# Designing a minibinder against a CheW-like protein

A phenylalanine in one of the target's loops lay at the centre of the binding site, where side chains from two binder helices converged. The target was a CheW-like domain-containing protein from Bacillota, and its partner was a 78-residue minibinder. All structures and binding effects here were computed, not measured.

Target sequence: MQSTKQAVFALGDREYGFDIMDVNTIEKVIPILPVANIPKNFKGIIQLRGETIPVYSLRRKFGLPDIPADDNTRYIIAKTQGMLVAYEVDQMKEIVELEQDQMNEFPVILKNLNTSYVKFVSNVGGRLILALDQNNIMAQEEEDRIKSEMGIVRNRMNQEA

Starting binder: SEKEKVYKALLKLLKELAKKNPKFKKHYDEVKNAEGSPFLVMIMFKILLKLFLDPDVSIEDQKKAFKIFKMLQKVYKQ

Co-folded model of the target and the binder:
Amino acid sequence: MQSTKQAVFALGDREYGFDIMDVNTIEKVIPILPVANIPKNFKGIIQLRGETIPVYSLRRKFGLPDIPADDNTRYIIAKTQGMLVAYEVDQMKEIVELEQDQMNEFPVILKNLNTSYVKFVSNVGGRLILALDQNNIMAQEEEDRIKSEMGIVRNRMNQEA
Amino acid sequence: SEKEKVYKALLKLLKELAKKNPKFKKHYDEVKNAEGSPFLVMIMFKILLKLFLDPDVSIEDQKKAFKIFKMLQKVYKQ
């Protein structure tokens, strides 16, 4: 009864998941427009079906070097703290259904650490999957800065329409 | 004790990691210095979480960390 479906994705040879209930859509890459004064883990913005959406690099978040986008690269669009964010990932894998006994959580006291965005770790047939809470991936400072800059960007886009 | 077994297993893994990459010596020292502390279990969970997130920890070593994590969970829930 208590299970979760994780949209599994890769960064290099490492596998992670977002709860599918938190995912709006998954998109192929489109050109990223640069934006001044955004936090380093944001790559810029994309225009998608009338929405202006900031692109967040999970590679940068995890301390991996940037790589060029290719045919496997995807944006996972999810609402984070009231706004849409495009999480850039190297490749989508599959949807995995996990039962409660596969959801190996950390003690709740650790939720105040800067690594509190890891909900649990699962071992699925020898594959380690880190389930992430997309609402906690951004540091508060990153969230505050990107919300401010997106207000400016959207205002400019509306004036040019 | 089972807690002591987990502690020794984690120290062994961290020692192996530190031989490959000196940055892990800090984690080894932190766990070792917590021996006998009421915070040892929480420190071990914190270090394991960091190993799962560190791109310099191989998949093979993350699998070792996962086994230790499962052992620690069992100790913690008791």
């Amino acid at each position: 009864m208590q299970s979760t479906k994780q949209a599994v994705f890769a960064l290099g040879d490492r596998e992670y998941g977002f709860d599918i209930m938190d995912v709006n859509t998954i998109e192929k890459v489109i050109p990223i427009l640069p934006v001044a004064n955004i936090p380093k883990n944001f790559k810029g913005i994309i225009q998608l079906r009338g929405e202006t959406i900031p692109v967040y690099s999970l590679r940068r978040k995890f301390g991996l070097p940037d790589i060029p986008a290719d045919d496997n690269t995807r944006y996972i669009i999810a609402k984070t703290q009231g706004m849409l964010v495009a999480y850039e990932v190297d490749q989508m894998k599959e949807i995995v259904e996990l039962e409660q006994d596969q959801m190996n959580e950390f003690p709740v006291i650790l939720k105040n650490l800067n690594t509190s965005y890891v909900k649990f770790v699962s071992n699925v047939g020898g594959r380690l999957i880190l389930a992430l809470d997309q609402n906690n991936i951004m540091a508060q400072e990153e969230e505050d800065r990107i919300k401010s800059e997106m207000g400016i960007v959207r205002n400019r886009m509306n004036q040019e329409a | 004790s089972e807690k002591e077994k987990v502690y020794k297993a984690l120290l062994k893994l961290l020692k192996e990691l530190a031989k490959k990459n000196p940055k892990f010596k800090k984690h080894y020292d932190e766990v070792k210095n917590a021996e006998g502390s009421p915070f040892l279990v929480m420190i071990m969970f914190k270090i394991l979480l960091k190993l799962f997130l560190d791109p310099d920890v191989s998949i093979e070593d993350q699998k070792k960390a996962f086994k230790i994590f499962k052992m620690l969970q069992k100790v913690y829930k008791q």

Binder helices 3 and 4 covered a largely nonpolar surface around target F106, while the backbone of the loop between them hydrogen-bonded to target R14. Each step was built on and compared with the reference, the best design so far, and swaps were carried forward only when they improved on it.

## Step 1: Q62R and Q73K

In helix 4, binder Q62 grazed target R14 and L128, while binder Q73 lay against target N104 and hydrogen-bonded to the E105 backbone. Q62R with Q73K appeared inconsequential for predicted binding. The lysine kept the glutamine's contacts. The arginine settled against target R14, where repulsion between like charges may have offset closer packing.

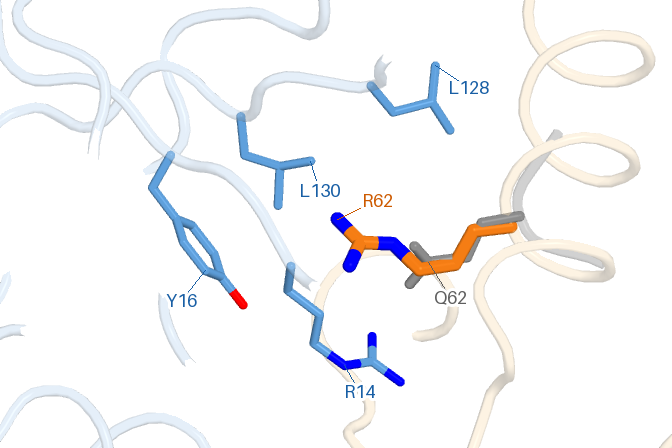
Q62R near target R14 and L128, with the old side chain gray, the new one orange and target residues blue. Only one of the repeated predictions is pictured each time, with dashes for its possible hydrogen bonds; the description keeps to bonds found in a majority of the models.

## Step 2: F52M and I59V

Binder F52, in helix 3, rested on target F106, V121 and L130; binder I59, in helix 4, met target D13 and R14. Evaluated against the target, the variant showed a predicted loss in affinity. Methionine no longer reached target L130, and valine lost R14. Thinner coverage at either position could explain the decline.

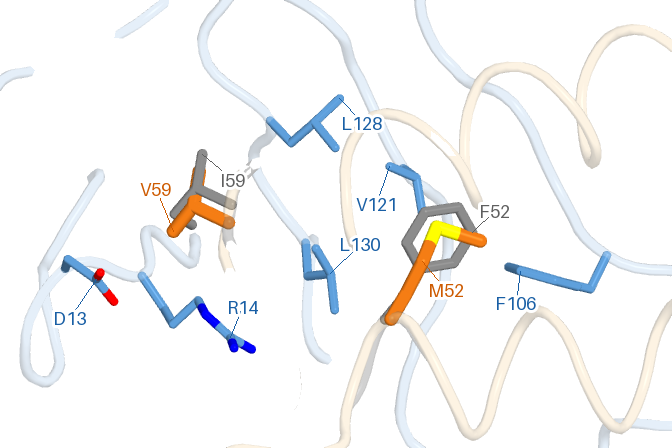
F52M and I59V with target D13, R14, F106, V121 and L130.

## Step 3: P55I and F69L

The binder's loop residue P55 touched target L64 and bonded through its backbone to target R14. Binder F69, in helix 4, contacted target N104 and F106. With both swaps, the binder was predicted to hold the target about as firmly. Isoleucine preserved the loop contacts, and leucine lost target N104 but kept F106, suggesting that position 69 could manage without a ring.

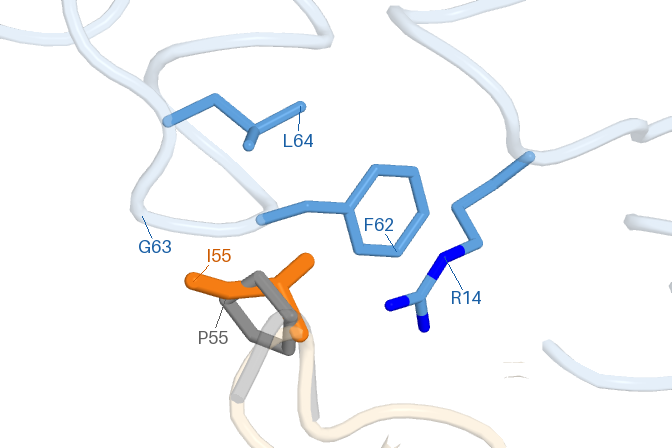
P55I beside target R14, F62, G63 and L64.

## Step 4: F52D and L53Q

Binder F52 sat on target F106, V121 and L130, and its neighbour L53 nestled among target F62, T115, Y117, V118 and L130. My read on the prediction for this pair was a large loss in affinity. The variant could not be placed reliably, leaving its contacts unknown. Burying a carboxylate and an amide in a nonpolar patch would probably strip away their water with little compensation.

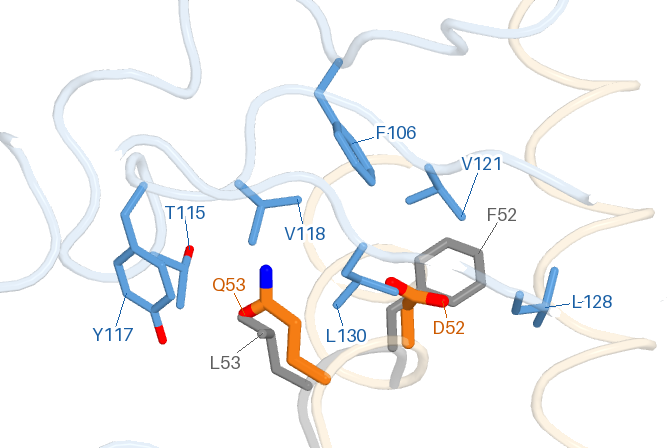
F52D and L53Q laid onto the earlier design's pose, near target F106, Y117, V118, V121 and L130.

## Step 5: L49F and P55V

Binder L49, in helix 3, contacted target F106, T115 and V118, while binder P55 met target L64 and R14. The calculation classed this variant as affinity-lowering. Both new side chains kept the same partners, although binder K46 parted from target L113. The contacts offered no clear explanation. Since position 55 had accepted isoleucine, crowding by the ring at 49 was plausible but unproven.

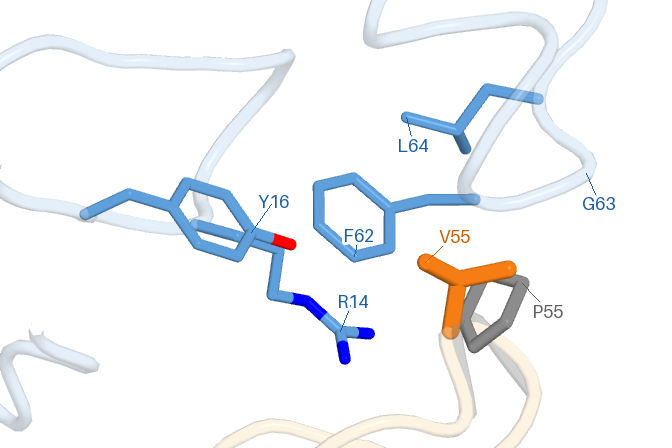
P55V beside target R14, F62 and L64.

## Step 6: F45L and F69I

Binder F45, in helix 3, leaned on target P107, and binder F69 on target N104 and F106. After these swaps, the computed affinity was far lower. Leucine still met target P107, but isoleucine only skimmed N104 and F106. Given the earlier tolerance of leucine at 69, the cause may have been isoleucine's branching near the backbone, the missing ring at 45, or both.

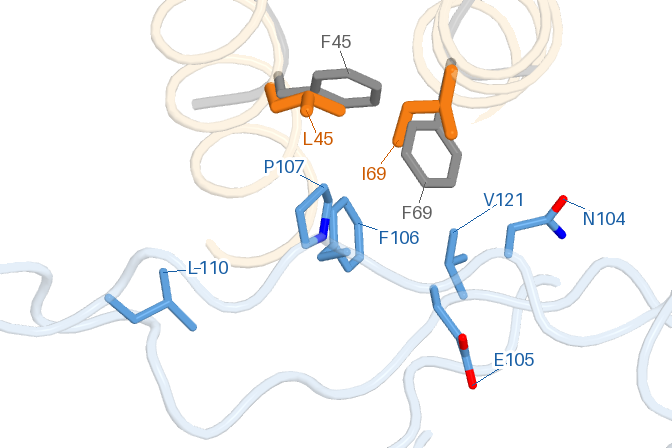
F45L and F69I around target N104, F106 and P107.

## Step 7: K46I and Y76F

Binder K46, in helix 3, touched target L113, and binder Y76, in helix 4, touched target P107. In the model, the swaps seemed to matter little for binding. Isoleucine added target L110 and phenylalanine kept P107, while binder M42 lost target I109. Apparently neither the lysine's charge nor the tyrosine's hydroxyl was essential.

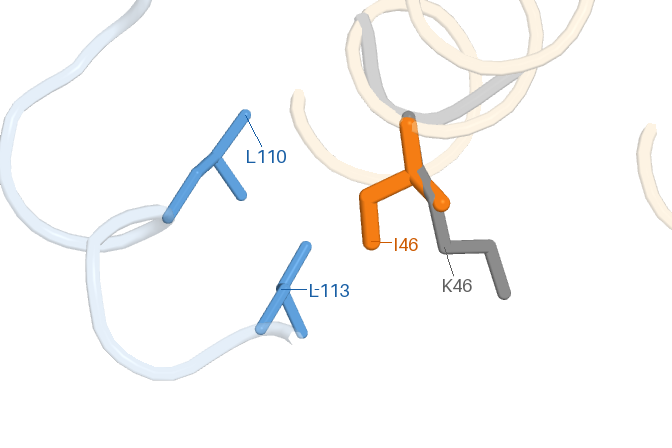
K46I next to target L110 and L113.

## Step 8: Q62M and Q73I

Binder Q62 made only glancing contact with target R14 and L128; binder Q73 met target N104 and bonded to the E105 backbone. Assessed against the target, this variant gave a predicted gain in affinity, and both swaps entered the new reference.

Methionine lay against target R14, isoleucine stayed on N104, and binder F69 now reached target V121. The bond to target E105 disappeared, as did one between binder K70 and target N104. Exposed hydrogen bonds compete with water, so nonpolar packing may have been worth more, though neither swap was tested alone.

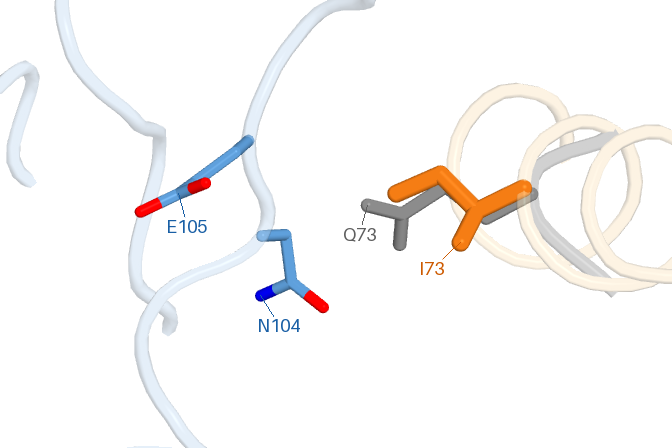
Q73I beside target N104 and E105.

## Step 9: F45Y and K46M

In the new reference, binder F45 contacted target P107 and L110, and binder K46 contacted target L113. With these swaps, the modelled binder gripped the target about as firmly. All those contacts persisted. Tyrosine retained an aromatic ring, and methionine presumably stood in for lysine's hydrocarbon stem.

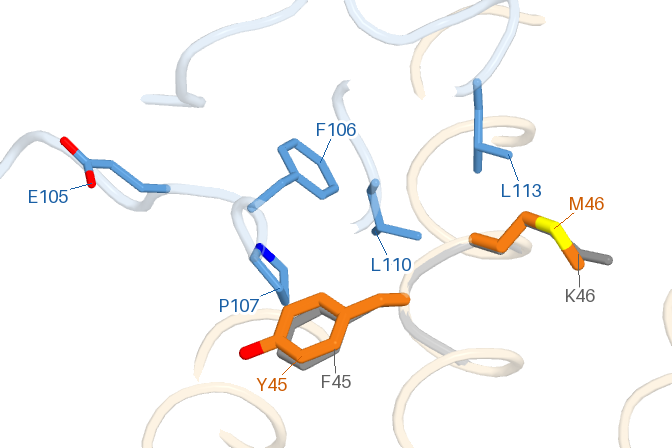
F45Y and K46M with target P107, L110 and L113.

## Step 10: F45S and F69D

Binder F45 covered target P107 and L110, while binder F69 covered target N104, F106 and V121. I read the computed result as a large drop in affinity. Serine kept only target P107, aspartate traded the ring's packing for a hydrogen bond to N104, and binder M42 lost target P107 and I109. New polar contacts, including one from binder Y76 to the target's E105 backbone, apparently could not replace the nonpolar coverage.

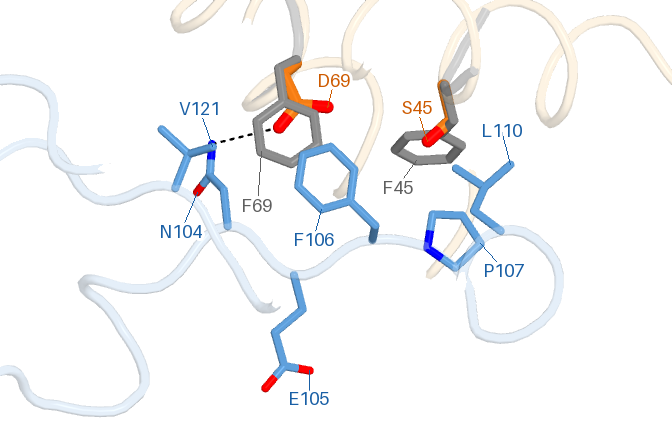
F45S and F69D among target N104, F106, P107, L110 and V121.

## Step 11: I59L and M62A

Binder I59 rested against target D13 and R14, and binder M62 also met that arginine. The variant was predicted to be roughly affinity-preserving. Leucine exchanged target D13 for L128, while alanine only brushed R14 and L128. This hinted that methionine's length was dispensable, unless the leucine compensated.

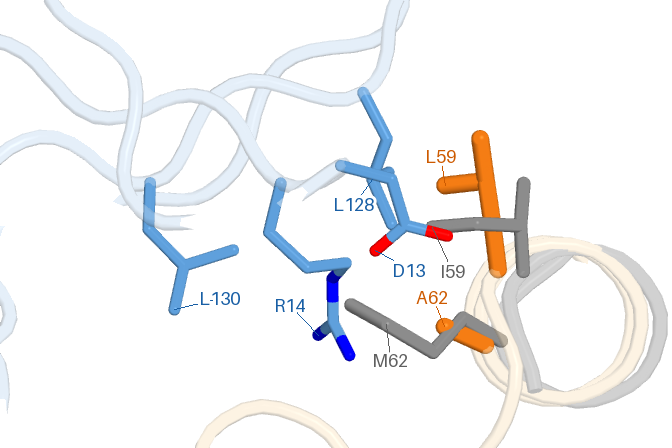
I59L and M62A near target D13, R14 and L128.

## Step 12: F69M and Y76W

Binder F69 touched target N104, F106 and V121, and binder Y76 lay on target P107. After the swaps, the expected affinity was about the same. Both replacements kept those partners. Flexible methionine probably filled the space left at 69, while tryptophan offered the target's proline another flat face.

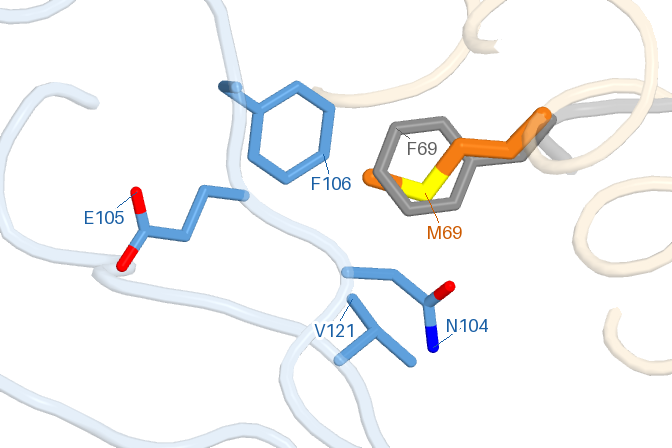
F69M against target N104, F106 and V121.

## Step 13: F45R and F66I

Binder F45 met target P107 and L110, while binder F66, in helix 4, spanned target N104, V121, S122, N123 and L128. The pair appeared severely detrimental to predicted binding. No dependable arrangement of the complex emerged. A charge facing nonpolar residues and the removal of a broad ring were both plausible causes.

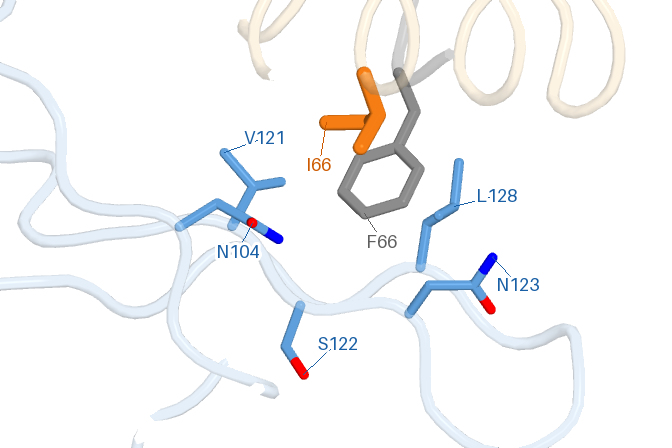
F66I with target N104, V121, S122, N123 and L128.

## Step 14: F45V and L53I

Binder F45 lay over target P107 and L110, and binder L53 reached target F62, T115, Y117, V118 and L130. Modelled against the target, the variant showed a large loss in affinity. Valine kept the ring's partners, but isoleucine lost target Y117, V118 and L130. Because leucine and isoleucine are isomers, shape probably mattered at 53, although shrinking residue 45 may also have contributed.

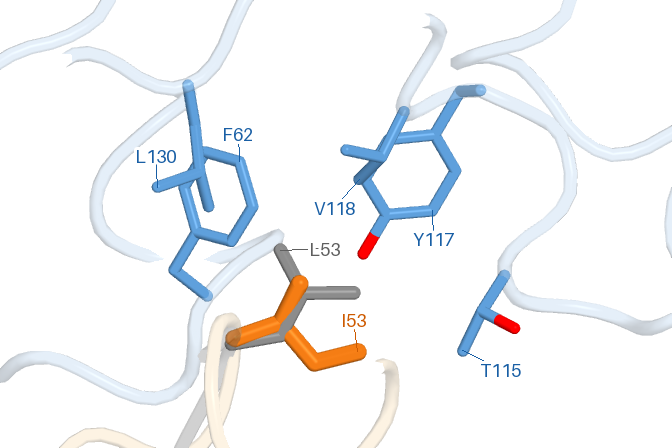
L53I among target F62, T115, Y117, V118 and L130.

## Step 15: F52L and Y76I

Binder F52 contacted target F106, V121 and L130, and binder Y76 contacted target P107. With these swaps, the binder was expected to hold the target less firmly. Leucine merely grazed target R14, V121 and L130, and isoleucine scarcely reached P107. Being nonpolar was apparently insufficient without the reach of the rings.

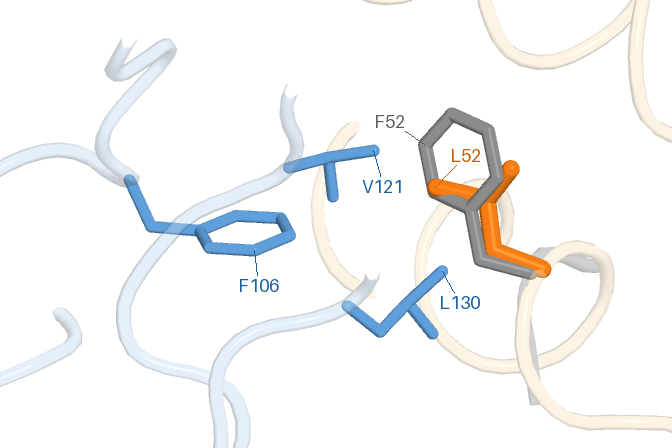
F52L near target F106, V121 and L130.

## Step 16: Y7R and F39N

Neither binder Y7, in helix 1, nor binder F39, in helix 3, touched the target consistently. My reading of this prediction was a gain in affinity, and both swaps joined the reference. The new residues made no lasting target contact either, so the contacts did not explain the gain. An indirect effect on the binder's fold or surface was possible.

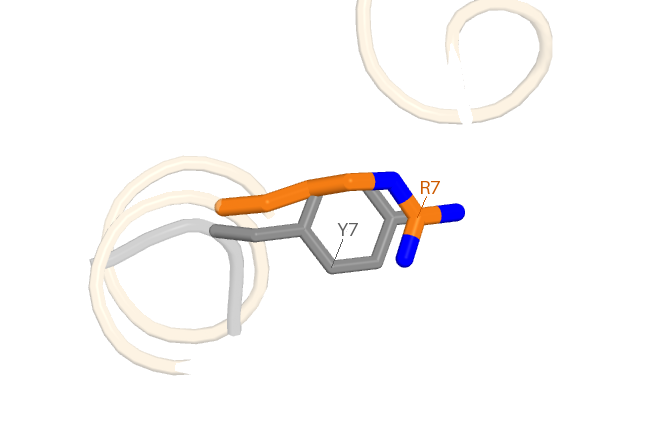
Y7R on the binder, with no target residue close enough to be drawn.

## Step 17: F45M and F66Y

Binder F45 rested on target P107 and L110, and binder F66 on target N104, V121, N123 and L128. The prediction marked this variant as affinity-lowering. Methionine lost target L110, while tyrosine replaced packing against N104 with a hydrogen bond and kept its other partners. The missing ring at 45 or the cost of burying a hydroxyl at 66 may have been responsible.

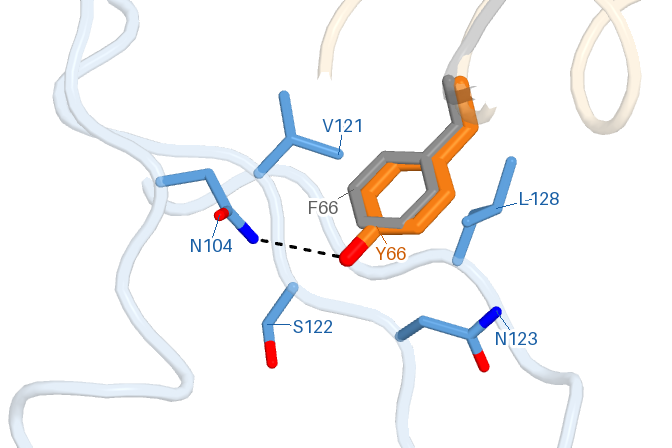
F66Y beside target N104, V121, N123 and L128.

## The best design

The best design came from step 16 and carried Y7R, F39N, Q62M and Q73I. Its predicted binding was far better than that of the starting binder, and its interface was modelled with confidence.

Final binder: SEKEKVRKALLKLLKELAKKNPKFKKHYDEVKNAEGSPNLVMIMFKILLKLFLDPDVSIEDMKKAFKIFKMLIKVYKQ

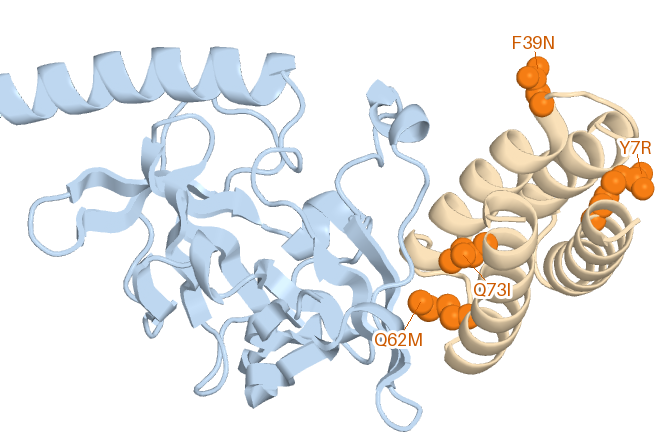
The final complex, with the target pale blue, the binder pale orange and the side chains changed by Y7R, F39N, Q62M and Q73I as orange spheres.

## What this target wanted from a binder

The predictions favored close nonpolar coverage of target F106, P107, V121 and their neighbours, carried by binder positions 45, 49, 52, 53, 66 and 69. Because swaps came in pairs, individual preferences remained inferences. The favored binder had an aromatic ring at 45, phenylalanine at 52 and 66, leucine at 49 and 53, and phenylalanine, leucine or methionine at 69. Its loop backbone stayed within hydrogen-bonding reach of target R14.

The binder's rim was more permissive. Position 46 accepted lysine, isoleucine or methionine, and 76 accepted each aromatic tried. The predictions also favored a nonpolar pair at 62 and 73, and arginine with asparagine at 7 and 39, outside the interface. They disfavored charged or small polar residues in the central patch, smaller or beta-branched substitutes for its rings and leucines, and hydrogen bonds gained at the expense of central packing.